# Edits to a nanobody against a Thalassospira SmpA/OmlA protein

The target was the lipoprotein SmpA/OmlA domain-containing protein from Thalassospira.

Target sequence: MPPHVKAIIAPLLAILLISCDDGTGYYREKINELVPIGTTEQVTLEEVTGIGWIYTYDPLDNSYLVYDPKQNENTFVRVGIKIYLDDQRKVKNINIRSFANFM

Starting nanobody (VHH), numbered sequentially along the chain: QVKLQESGGGLVQPGGSLRLSCASSVPVTSFNFVGWYRQAPGKQRELVAGIYSSGGTDYADSVKGRFTISRDDAKNTVFLQMNSLTTEDTAVYYCNALYLIAGFGLDYWGQGTQVTVSS

All structures and binding outcomes described here were computed, and none was measured.

## G103D and F104I

The interaction between the target and the G103D/F104I mutant was predicted to benefit. The starting nanobody could not be placed reliably on the target, whereas this CDR3 mutant could. Its D103 lay against target K82 and formed salt bridges with target K82 and R97, while its I104 only grazed target L65. Charge pairing seemed the likelier source of the gain, but neither edit was made alone. The double mutant became the incumbent, the design on which further edits were made.

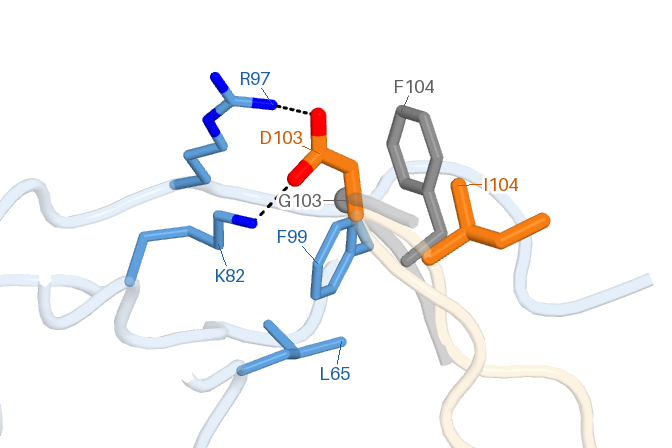
G103D and F104I near target L65, K82, R97 and F99, with old side chains gray, new ones orange and target residues blue. Here and below, any dashes link polar atoms that lie close in one sampled model; the text follows the consensus of the predictions, so the two can differ.

## D103L

The D103L mutant, modelled with the target, was seemingly a weaker binder than the incumbent. Leucine rested against target K82 and R97 but could pair with neither charge, suggesting that this basic patch favored an acid over plain bulk. Binder N32 and R45 also lost hydrogen bonds to the target backbone at Y55 and N72, respectively. D103 was kept.

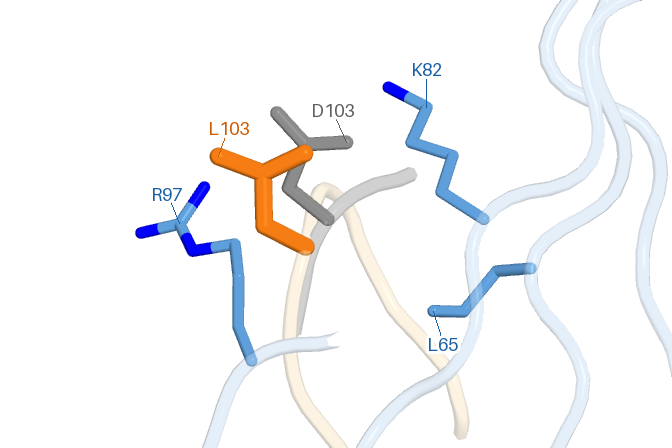
D103L near target L65, K82 and R97.

## L100T and L106F

The predicted affinity conferred by L100T with L106F trailed far behind that of the incumbent. In the incumbent's CDR3, L100 contacted target strand residues I54, Y55, T56, L65 and Y67, with a backbone hydrogen bond to T56, and binder L106 lay against target M103. The mutant had no reliable binding mode, and the loss could not be assigned to either edit. Both were discarded.

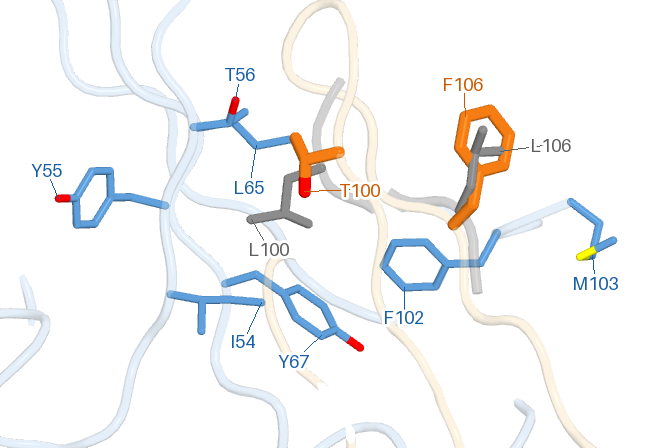
L100T and L106F, overlaid on the earlier pose, near target I54, T56, Y67 and M103.

## L100I

The interaction between the target and the L100I mutant was predicted to suffer greatly, and no dependable complex emerged. Isoleucine matches leucine in size and hydrophobicity but branches closer to the backbone. The fit against the target strands, or the backbone hydrogen bond to target T56, may therefore have depended on leucine's shape. L100 stayed.

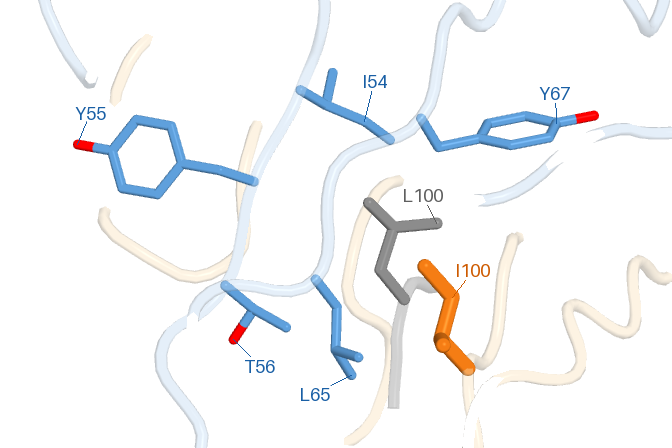
L100I near target I54, Y55, T56, L65 and Y67.

## L106W

Modelled with the target, the L106W mutant appeared to bind far more weakly than the incumbent. Leucine had touched target M103, at the end of the chain, and the tryptophan mutant could not be positioned with confidence. The large indole may have crowded that spot or reshaped CDR3. The edit was dropped.

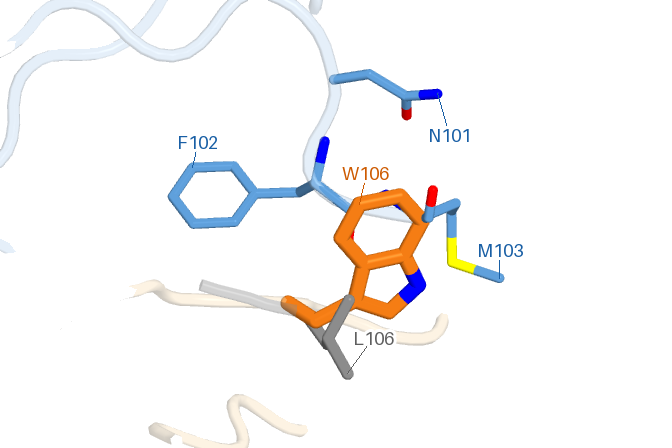
L106W, overlaid on the earlier pose, near target N101, F102 and M103.

## L100I and D103N

With L100I and D103N together, computed affinity fell far below that of the incumbent, and the binding mode was unresolved. Neutral asparagine would forfeit the salt bridges to target K82 and R97. However, L100I had already caused a large loss alone, so this mutant showed only that D103N did not rescue it. Neither edit was retained.

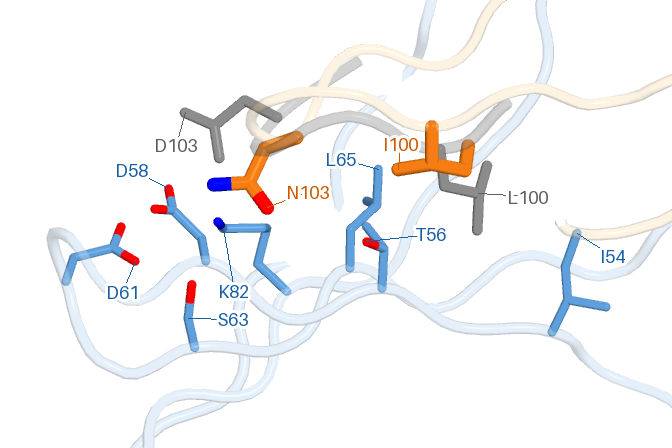
L100I and D103N, overlaid on the earlier pose, near target I54, T56, L65 and K82.

## L100Q

The modelled interaction between the target and the L100Q mutant suffered severely, leaving no trustworthy placement. Glutamine, like leucine, is unbranched near the backbone, but its polar amide probably suited the hydrophobic surface of target I54, L65 and Y67 poorly. The incumbent stood.

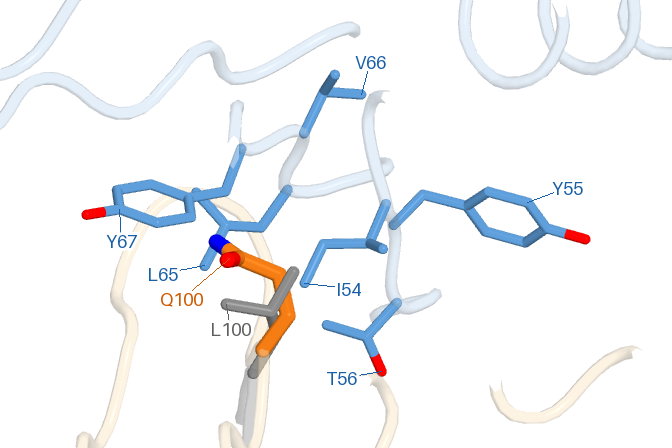
L100Q, overlaid on the earlier pose, near target I54, T56, L65 and Y67.

## L98G

The L98G mutant was, by prediction, a much weaker binder than the incumbent. This CDR3 leucine had nestled against target I54, Y67 and P69, and without it no convincing complex formed. Glycine removes the side chain and loosens the backbone, either of which could have caused the loss. L98 was retained.

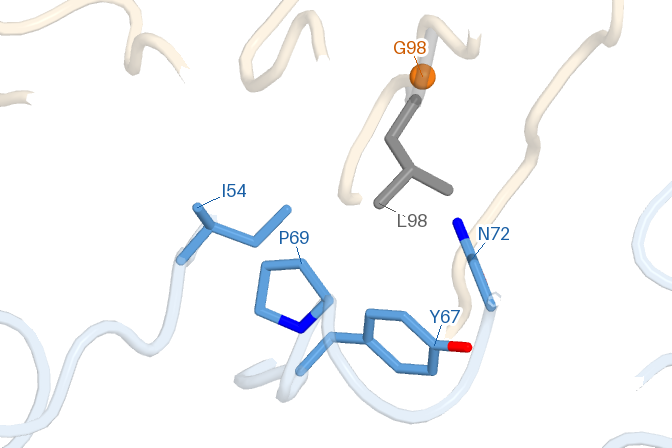
L98G, overlaid on the earlier pose, near target I54, Y67, P69 and N72.

## G105M

The predicted affinity conferred by G105M far exceeded that of the incumbent. Glycine at this CDR3 position had only brushed target L65 and F102, whereas methionine packed against target Y67 and F99. Its flexible, sulfur-containing side chain suits aromatic rings and plausibly filled space that glycine had left empty. Binder N32 also gained contact with target I54, while binder L106 lost its contact with target M103. This mutant became the incumbent.

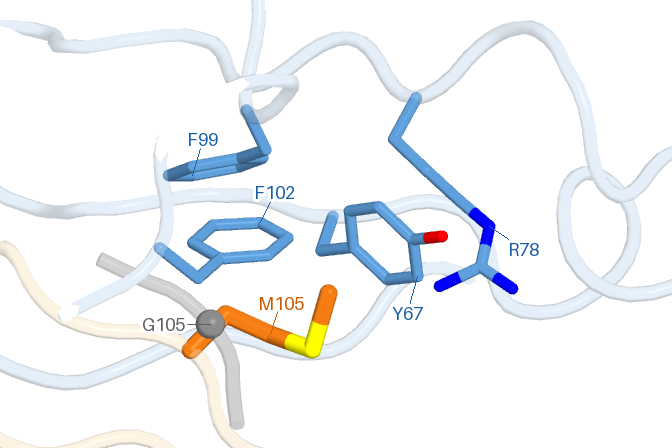
G105M near target Y67, R78, F99 and F102.

## L98P

The interaction between the target and the L98P mutant was expected to suffer greatly. Proline kept the contact with target Y67 but no longer reached I54 or P69. Binder framework contacts also shifted from target N72 and E73 toward N74. As with glycine, lost hydrophobic coverage or altered backbone geometry was a likely cause, and the edit was rejected.

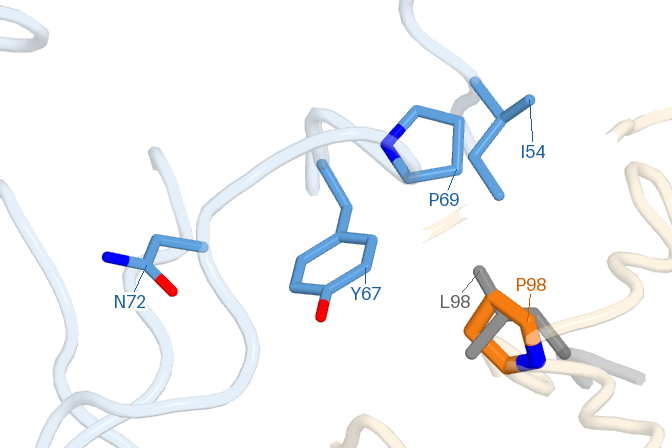
L98P near target I54, Y67, P69 and N72.

## L100Y

The L100Y mutant, as modelled, seemed a far weaker binder than the incumbent. Leucine had still lain along target I54, Y55 and T56, but the mutant found no reliable position. The aromatic ring may have been too bulky. Together with the isoleucine and glutamine results, this implied a site selective for both shape and hydrophobicity. L100 remained.

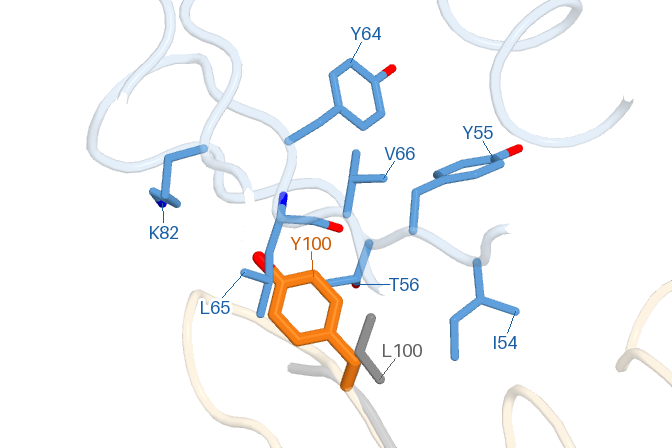
L100Y, overlaid on the earlier pose, near target I54, Y55, T56 and L65.

## N96K

The computed affinity conferred by N96K exceeded that of the incumbent. At the base of CDR3, asparagine's hydrogen bond to target N72 gave way to a salt bridge between lysine and target loop residue E73. This apparently outweighed the nearby positive charge of target R78.

Framework changes may also have contributed. Binder Q44 gained contact with target N74, and binder R45 left target E73 to touch target M103 and form a backbone hydrogen bond with N74. Binder Y37 lost contact with target N72 and its hydrogen bond to the backbone of target P69. N96K was carried forward.

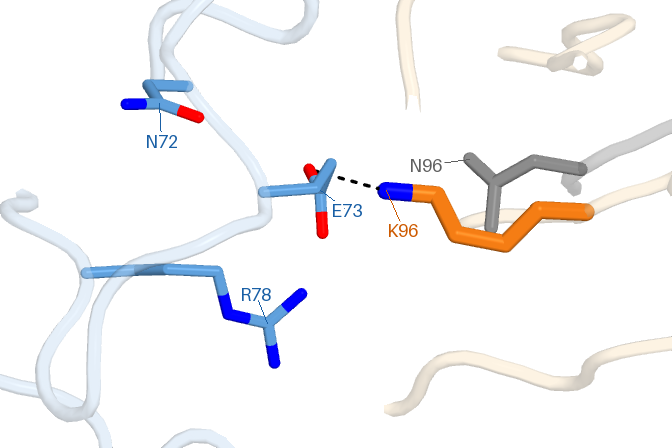
N96K near target N72, E73 and R78.

## M105Y

The interaction between the target and the M105Y mutant was predicted to suffer. Tyrosine preserved methionine's contacts with target Y67 and F99 and also reached target R78, but the salt bridge from binder D107 to that arginine disappeared. The larger ring may have disturbed this pairing, at a cost not repaid by separating binder K96 from the same arginine. M105 was kept.

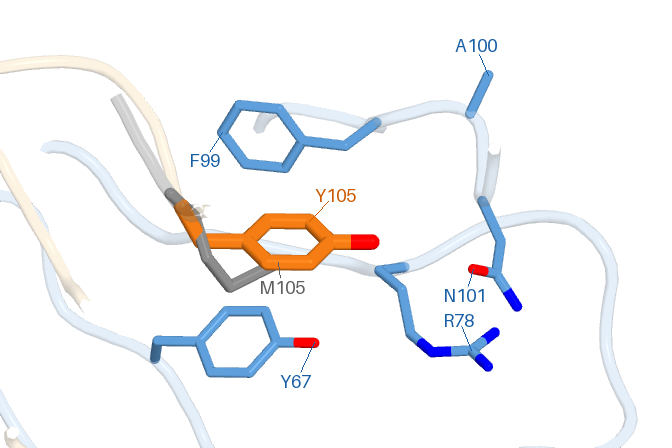
M105Y near target Y67, R78 and F99.

## D58E

Modelled with the target, the binder's D58E mutant seemed to bind about as well as the incumbent. In CDR2, aspartate had both touched target K70 and formed a salt bridge with it, while the longer glutamate kept only the packing. That bridge may therefore have contributed little. The incumbent was unchanged.

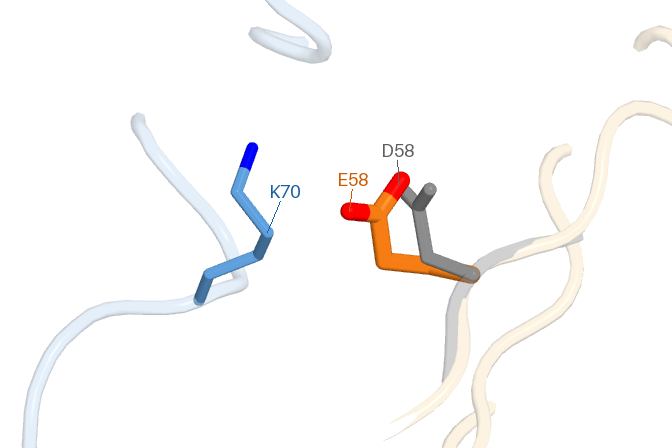
Binder D58E beside target K70.

## N32T

The predicted affinity conferred by N32T trailed that of the incumbent. Both residues at this CDR1 position contacted target I54, so the local contacts did not explain the result. Binder L98 lost contact with target P69, which suggested an indirect effect. N32 stayed.

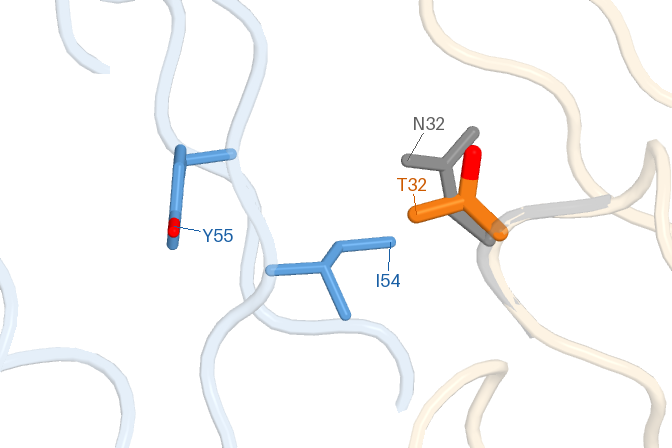
N32T near target I54 and Y55.

## A102H

The computed interaction between the target and the A102H mutant was essentially unaffected. This CDR3 alanine had rested against target D58, and histidine extended the contact to target P59. The position seemed to have room for a ring without rewarding it, and the edit was not adopted.

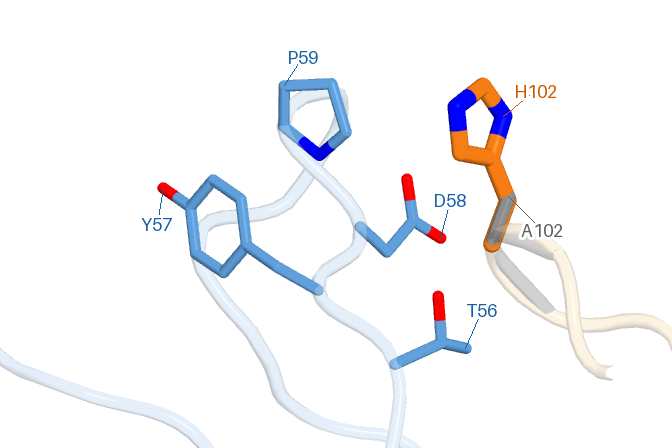
A102H near target T56, Y57, D58 and P59.

## G103D, F104I, G105M and N96K combined

The best design carried G103D, F104I, G105M and N96K. It had a confidently modelled interface and was predicted to bind far better than the starting nanobody.

Final sequence: QVKLQESGGGLVQPGGSLRLSCASSVPVTSFNFVGWYRQAPGKQRELVAGIYSSGGTDYADSVKGRFTISRDDAKNTVFLQMNSLTTEDTAVYYCKALYLIADIMLDYWGQGTQVTVSS

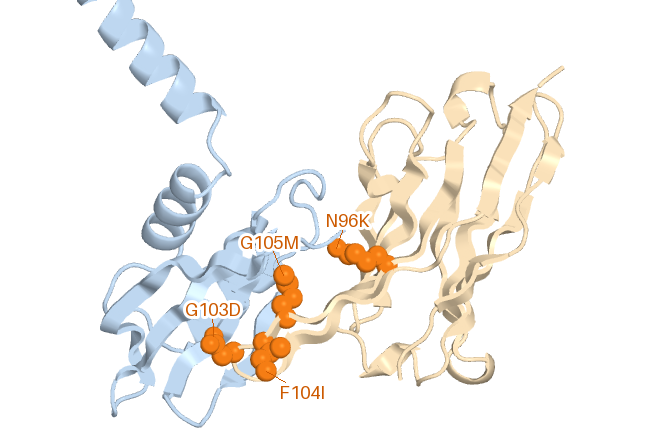
The whole final complex, with the target pale blue, the binder pale orange and side chains that differ from the start as orange spheres.

The predictions favored a binder whose CDR3 laid well-fitted hydrophobic side chains across the target's strands. Binder L98 covered target I54, Y67 and the adjoining loop residue P69, binder L100 ran along target I54 to T56, and binder M105 met target Y67 and F99. Around this core they favored complementary charges: an acid at binder 103 for target K82 and R97, a lysine at binder 96 for target E73, and probably binder D107 for target R78, although that position was never edited. Asparagine was preferred to threonine at binder 32, while the binder edits D58E and A102H made little difference.

The predictions disfavored glycine or proline at binder 98 and every replacement tried at binder 100, even isoleucine. They also argued against exchanging the acid at binder 103 for a hydrophobic residue, and against the bulk of tyrosine at binder 105 or tryptophan at binder 106.